Designing a minibinder against a DinB-like domain-containing protein from Bacillales

Target sequence: MLTTTVSELKVLLQSVPRSFLALNPNELVQPRMEGKWSRLQILGHLCDSALHNVSRFVQMQHQTEPLSITPYHQDQWVESQQYVSAPIEEVLNLWISLNQSVIRVLSSMPETGESATCVLPDGSVVTMEWLAQDYVQHLKHHLQQIFGEHHNLGTE

Starting binder sequence: MKFNSKEEIELKKELKELAKEFEEGKISAEELFEKVKELRNKSKVDPKEYDKVVDKFKDAGIKDAQQAKNFISFLILFIQVKLDEKKNQ

Predicted complex (target, then binder):
Amino acid sequence: MLTTTVSELKVLLQSVPRSFLALNPNELVQPRMEGKWSRLQILGHLCDSALHNVSRFVQMQHQTEPLSITPYHQDQWVESQQYVSAPIEEVLNLWISLNQSVIRVLSSMPETGESATCVLPDGSVVTMEWLAQDYVQHLKHHLQQIFGEHHNLGTE
Amino acid sequence: MKFNSKEEIELKKELKELAKEFEEGKISAEELFEKVKELRNKSKVDPKEYDKVVDKFKDAGIKDAQQAKNFISFLILFIQVKLDEKKNQ
């Protein structure tokens, strides 16, 4: 299960930079519609997601009690990071580097780490394996917002 | 994805400095495009593909400092991706 998640992430790290080159540069930095994030801001949100989730993956391995997942204020994070005007390649390189860290943590985890648990905001208890898969699904959802529903990123 | 050589790091710095010179009013948009094209051979990317990217922005025009930064950032991304593709061939 983590092997599949890691394989998907590795594919995305190769395909996403190429896919960004196919976008119209003006579309990349313009809001998709009034009040919505630009594609660059969505990529920035994916950096924030990687940052929070790698922290969760590490913490869960090293505590006996399930980790309580607290949601973060994603709009405040996107604003504070100033992704709206950030250099495009810096945001993409950050996304790549953070996901390389995610891959390293998930790939080196002992088998017992896959069974570590956390408590979601709705009170449900889930495993490391579930959380890592949910992380990738959230990532793929936002990549569809950036590139379109039918864009092939190599993870089908 | 990373810049692996001193030449690649220096090119990134030179490109970013050109965007700064435009922001400071030291060069025009036309001069920006010309100077960026003068750097094409340092990129080690196919010169035709490099110039295609530059011409795409030239045709669209650059009206403010943020657009110049976006142009330079996109070009840097293009160079990174193309060099990474060469390493994997």

All structures and effects on binding described here were predicted by computer, and none was measured.

The first design changed binder lysine 16 to tyrosine and serine 73 to lysine, and the modelled interface deteriorated sharply. Lys16, in helix 1, had formed salt bridges with target Glu89 and Glu90. Ser73, in helix 4, had nestled against target Pro87 and Ile88 while hydrogen bonding to Glu89. The altered binder could not be placed reliably on the target. A long lysine may not fit where a small serine sat, but the substitutions were not tested apart. The starting sequence remained the working design.

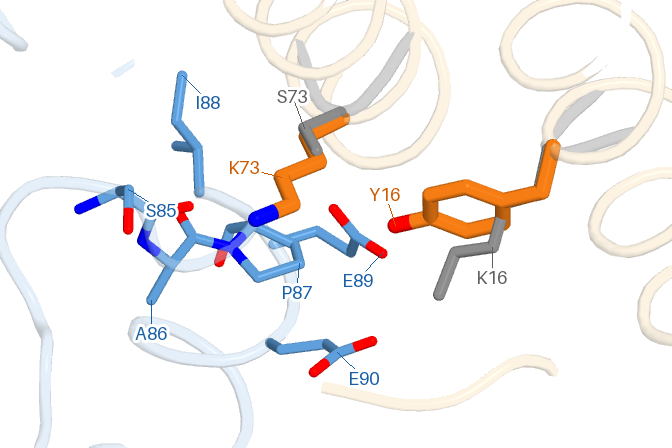
Lysine 16 to tyrosine and serine 73 to lysine, overlaid on the earlier pose near target Pro87 to Glu90, with old side chains gray, new ones orange and target residues blue. Dashes in these pictures mark polar contacts in a single prediction; the text follows the consensus of the predictions, so the two can differ.

With phenylalanine 74 changed to tyrosine and phenylalanine 78 to isoleucine, both in binder helix 4, the modelled interface deteriorated. Phe74 had rested on target Leu21 and Pro25, whereas Tyr74 left Leu21 and met Pro25, Leu28 and Ile88. Position 78 still touched target Leu21, and binder Ser73 gained a hydrogen bond to the backbone of target Ile88. Poorer coverage of the hydrophobic Leu21 may have outweighed these gains. Neither substitution was kept.

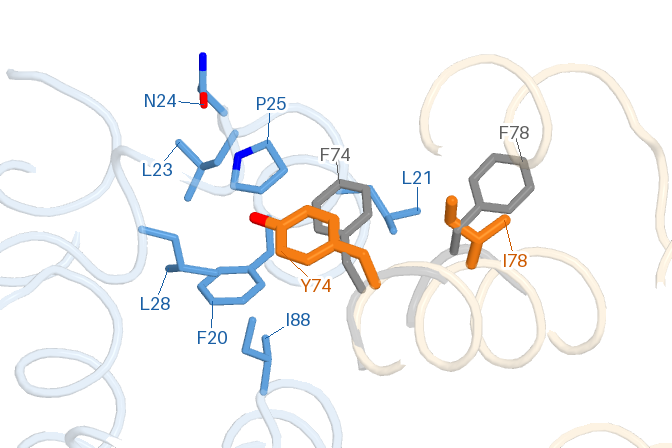
Phenylalanine 74 to tyrosine and phenylalanine 78 to isoleucine, near target Leu21, Pro25, Leu28 and Ile88.

Changing methionine 1 to leucine, in the binder's N-terminal loop, improved the modelled interface. Met1 had touched target Pro17 and Ile96. Leu1 gave up Pro17, kept Ile96 and formed a hydrogen bond through its backbone to target Asn93. The branched side chain may have seated the terminus more favorably, and it entered the working design.

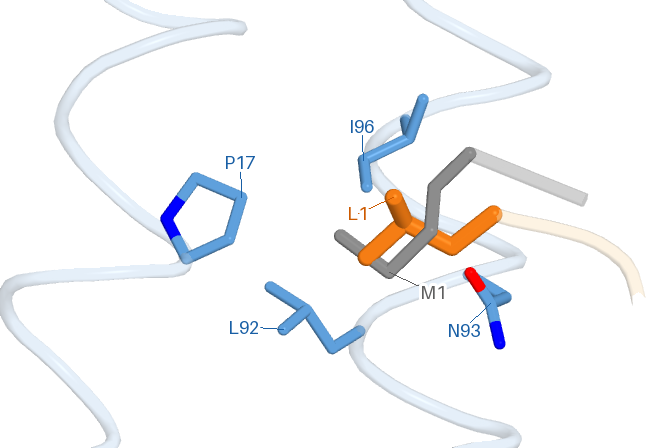
Methionine 1 to leucine, near target Pro17, Asn93 and Ile96.

The modelled interface deteriorated greatly when binder valine 81 was changed to arginine. Val81, in helix 4, had leaned on target Leu21, and with arginine no dependable arrangement of the complex emerged. A long, charged side chain probably suited this nonpolar spot poorly, and valine stayed.

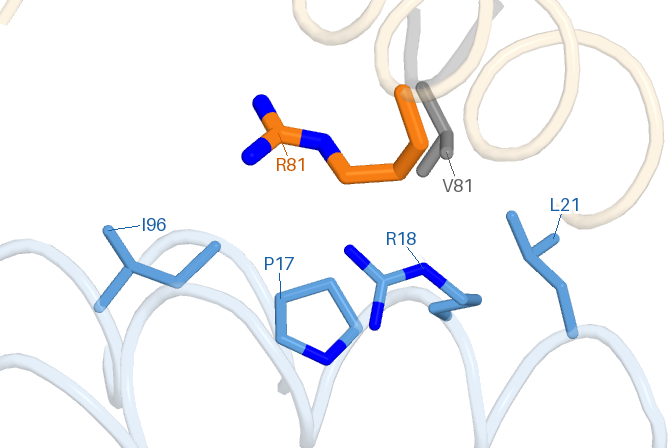
Valine 81 to arginine, near target Pro17, Arg18 and Leu21.

At the neighboring binder position, glutamine 80 to lysine caused the modelled interface to deteriorate. Gln80 had hydrogen bonded to target Asn93, but Lys80 found no lasting partner, and binder Ser73 lost its bond to target Glu89. An amide can both donate and accept hydrogen bonds, whereas lysine's charged tip only donates, which may explain the preference. Glutamine was retained.

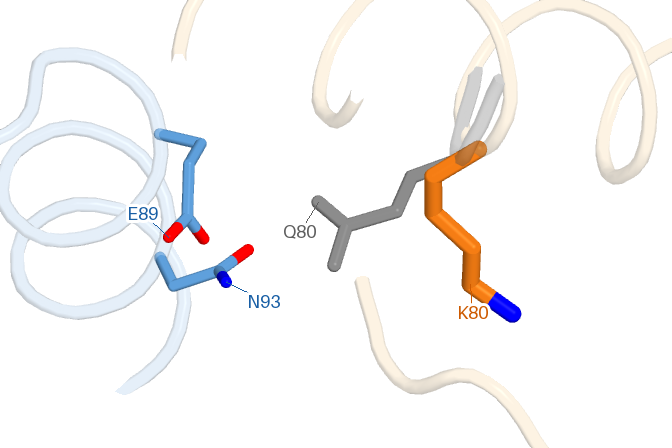
Glutamine 80 to lysine, near target Glu89 and Asn93.

Changing binder phenylalanine 74 to methionine left the modelled interface about as good as before. Met74 preserved the contacts with target Leu21 and Pro25 and reached Ile88, as did binder Asn70. Meanwhile, binder Gln66 lost its hold on target Ser85, and binder Ser73 parted from target Pro87. A flexible hydrophobic side chain apparently could stand in for the ring, but the working design kept Phe74.

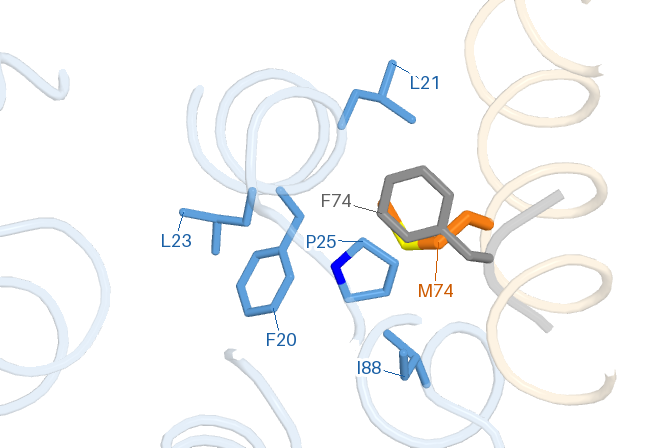
Phenylalanine 74 to methionine, near target Leu21, Pro25 and Ile88.

The next design combined binder lysine 12 to proline with glutamate 85 to aspartate, and the modelled interface deteriorated. Lys12, in helix 1, had grazed target Glu89, while Pro12 made no persistent contact. In helix 4, Asp85 turned a marginal contact with target Arg18 into a salt bridge, and binder Val81 also reached that arginine. However, binder Leu1 lost its bond to target Asn93, and binder Leu77 left target Glu89. Proline may have distorted its helix, though the cause was not isolated. Both substitutions were dropped.

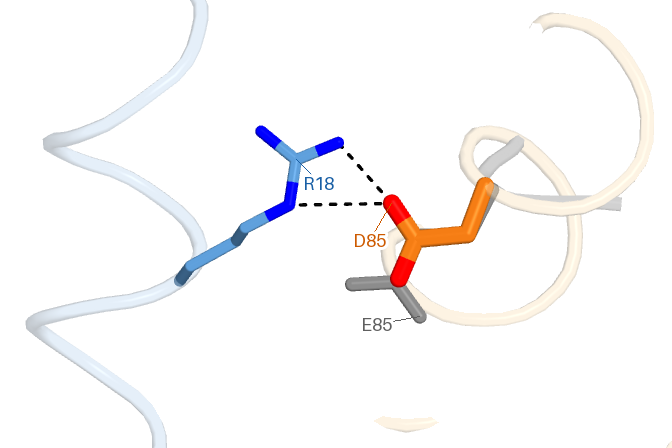
Glutamate 85 to aspartate, beside target Arg18.

Binder lysine 16 to isoleucine made little difference to the quality of the modelled interface. The salt bridges to target Glu89 and Glu90 vanished, as did the hydrogen bond from binder Ser73 to Glu89. These polar contacts may have contributed little overall, as often happens when water competes for them. Lys16 stayed in the working design.

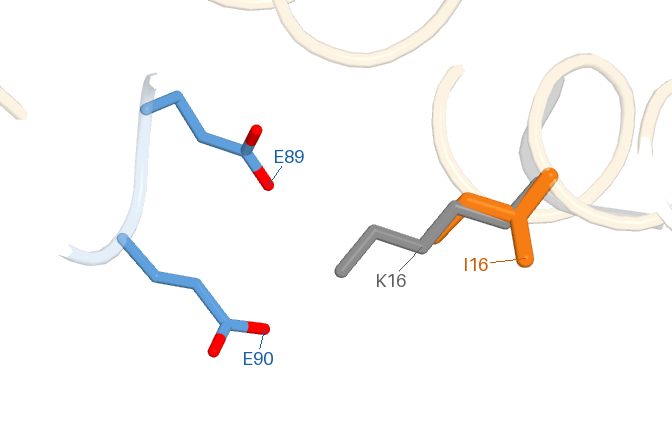
Lysine 16 to isoleucine, near target Glu89 and Glu90.

When binder lysine 56 was changed to glycine and serine 73 to proline, the modelled interface deteriorated severely. Lys56, in helix 3, had lain against target Pro25, and Ser73 against target Pro87, Ile88 and Glu89. The new complex was too uncertain for its contacts to be read. Glycine and proline both tend to destabilize helices, so either could have been responsible, and neither was kept.

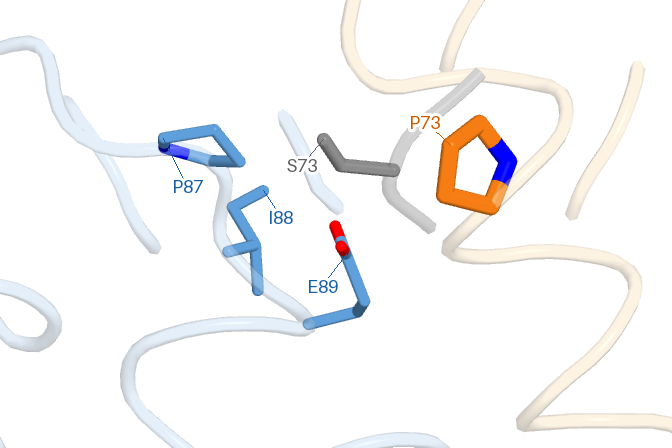
Serine 73 to proline, near target Pro87, Ile88 and Glu89.

The modelled interface held steady with serine 28 changed to threonine. Neither side chain at this binder loop position engaged the target consistently, and serine remained.

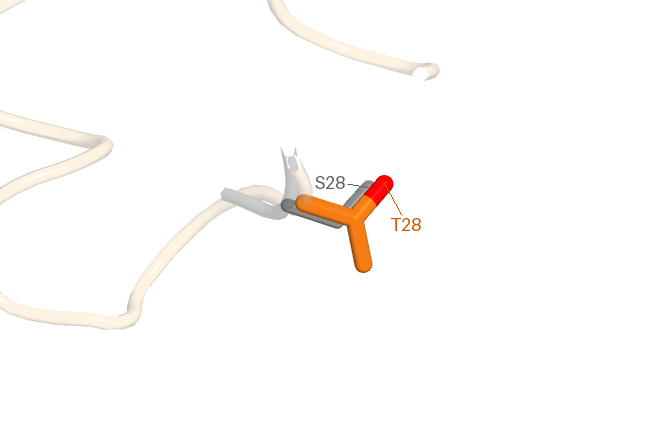
Serine 28 to threonine, with no target residue close enough to draw.

Returning binder leucine 1 to methionine while changing lysine 56 to phenylalanine left the modelled interface no better or worse. Met1 regained target Pro17 and kept Ile96 but lost the backbone bond to Asn93. Phe56 touched target Pro25, as lysine had. Since leucine had helped earlier, phenylalanine might have offset its removal, but it was not tried alone. The working design was unchanged.

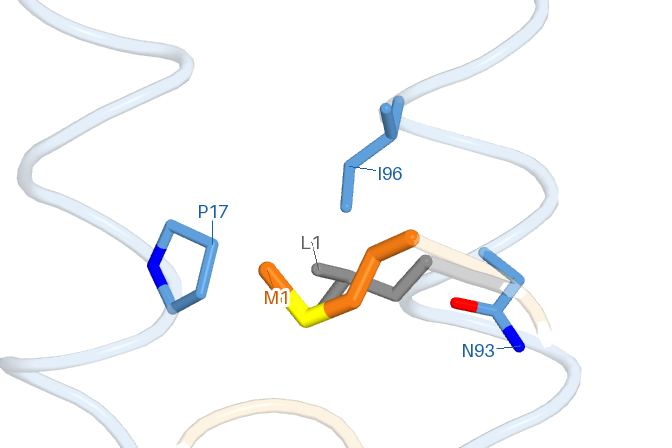
Leucine 1 to methionine, near target Pro17, Asn93 and Ile96.

In binder helix 3, phenylalanine 57 to methionine improved the modelled interface. Both side chains lay against target Pro25, but binder Phe74 now also reached target Leu23. The slimmer, more flexible methionine may have let that ring settle further onto the target. Met57 was carried forward.

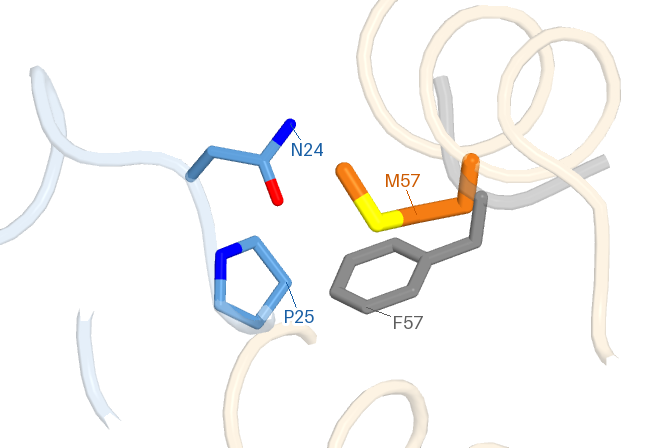
Phenylalanine 57 to methionine, near target Asn24 and Pro25.

Binder isoleucine 62 to valine, together with phenylalanine 74 to histidine, made the modelled interface deteriorate steeply. Loop position 62 had no regular contact with the target in either form. Phe74 had covered target Leu21, Leu23, Pro25 and Leu28, whereas His74 held only Leu21 and Pro25. A new salt bridge from binder Glu85 to target Arg18 did not compensate. The smaller, more polar ring was the likelier cause, although an effect of valine on the fold could not be excluded. Both were discarded.

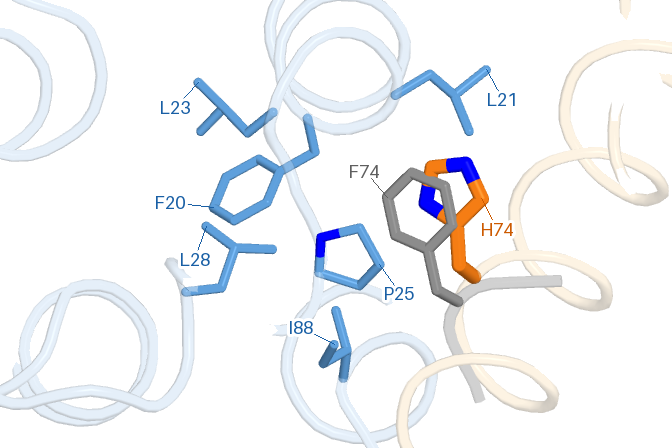
Phenylalanine 74 to histidine, near target Leu21, Leu23, Pro25 and Leu28.

After asparagine 41 was changed to glutamate in binder helix 2, the modelled interface was essentially unaffected. Neither residue had a stable partner on the target, and asparagine was kept.

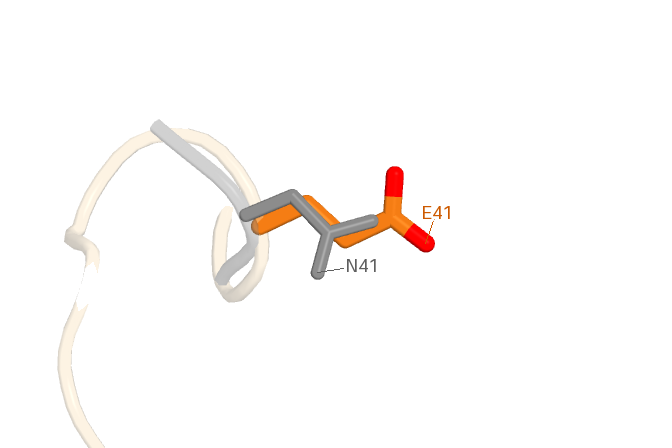
Asparagine 41 to glutamate, with no target residue close enough to draw.

The modelled interface improved with lysine 52 changed to glutamate and alanine 60 to isoleucine, both in binder helix 3. Position 52 made no sustained target contact before or after. Ala60 had made none either, but the larger Ile60 reached target Asn24. That added contact was a plausible source of the gain, although the charge reversal might also have mattered. Both substitutions joined the working design.

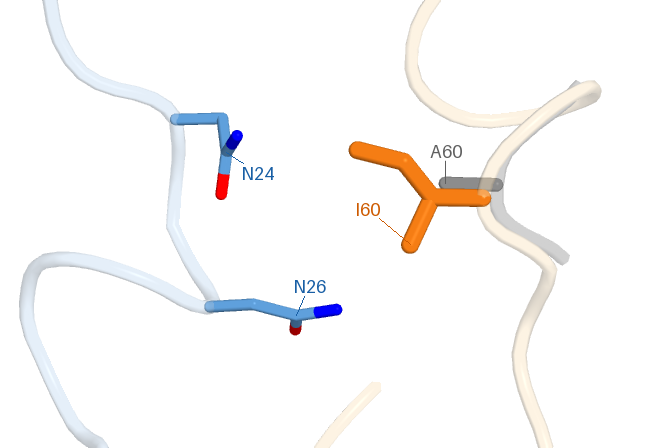
Alanine 60 to isoleucine, near target Asn24 and Asn26.

Changing binder isoleucine 60 to leucine and phenylalanine 78 to tyrosine improved the modelled interface again. Leu60 kept the contact with target Asn24 and extended to Pro25, perhaps because leucine branches farther from the backbone. Tyr78 kept an aromatic ring against target Leu21. Their separate contributions were unknown, and both were retained.

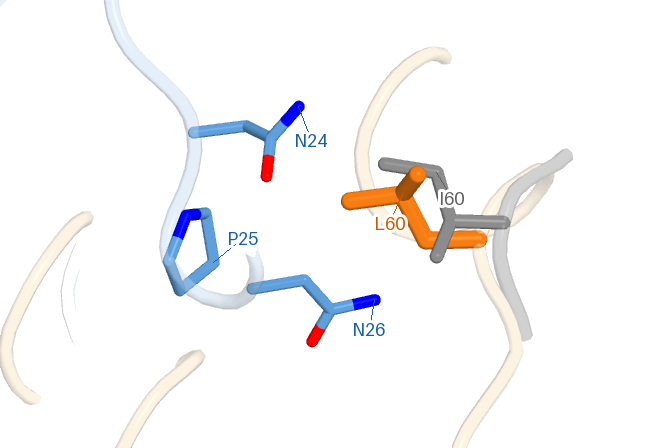
Isoleucine 60 to leucine, near target Asn24, Pro25 and Asn26.

This last design was the best overall, with a confidently predicted interface that was much improved over the start. It carried the new binder residues Leu1, Glu52, Met57, Leu60 and Tyr78.

Final binder sequence: LKFNSKEEIELKKELKELAKEFEEGKISAEELFEKVKELRNKSKVDPKEYDEVVDKMKDLGIKDAQQAKNFISFLILYIQVKLDEKKNQ

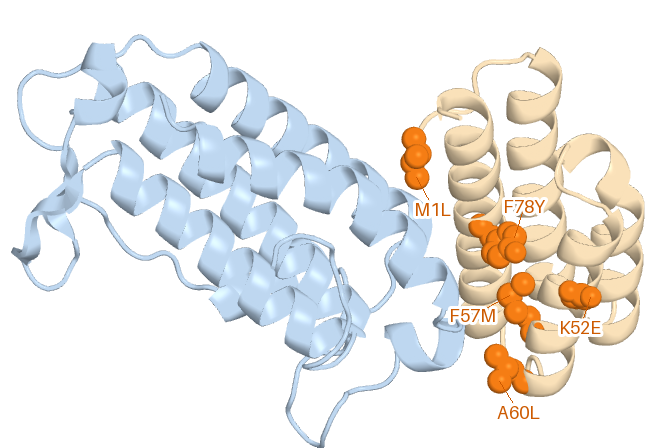
The whole final complex, with the target pale blue, the binder pale orange and side chains that differ from the start as orange spheres.

The predictions favored a binder that covered the largely nonpolar target surface around Leu21, Leu23, Pro25 and Leu28. Binder helix 4 did this best with phenylalanine or methionine at 74, an aromatic ring at 78 and a compact valine at 81. Helix 3 added a flexible methionine at 57 and leucine at 60, although the choices at 60 and 78 were tested only in combination. Alongside this patch, the predictions favored binder Leu1 and Gln80, both hydrogen bonded to target Asn93, and the best design kept a small serine at 73 against target Pro87 and Ile88.

Salt bridges appeared to matter less, since those of binder Lys16 were dispensable and new ones to target Arg18 did not rescue poorer designs. The predictions argued directly against lysine at binder position 80 and arginine at 81. Less certainly, because the substitutions came in pairs, they also argued against more polar rings at 74, lysine at 73, and proline or glycine within the binder's helices.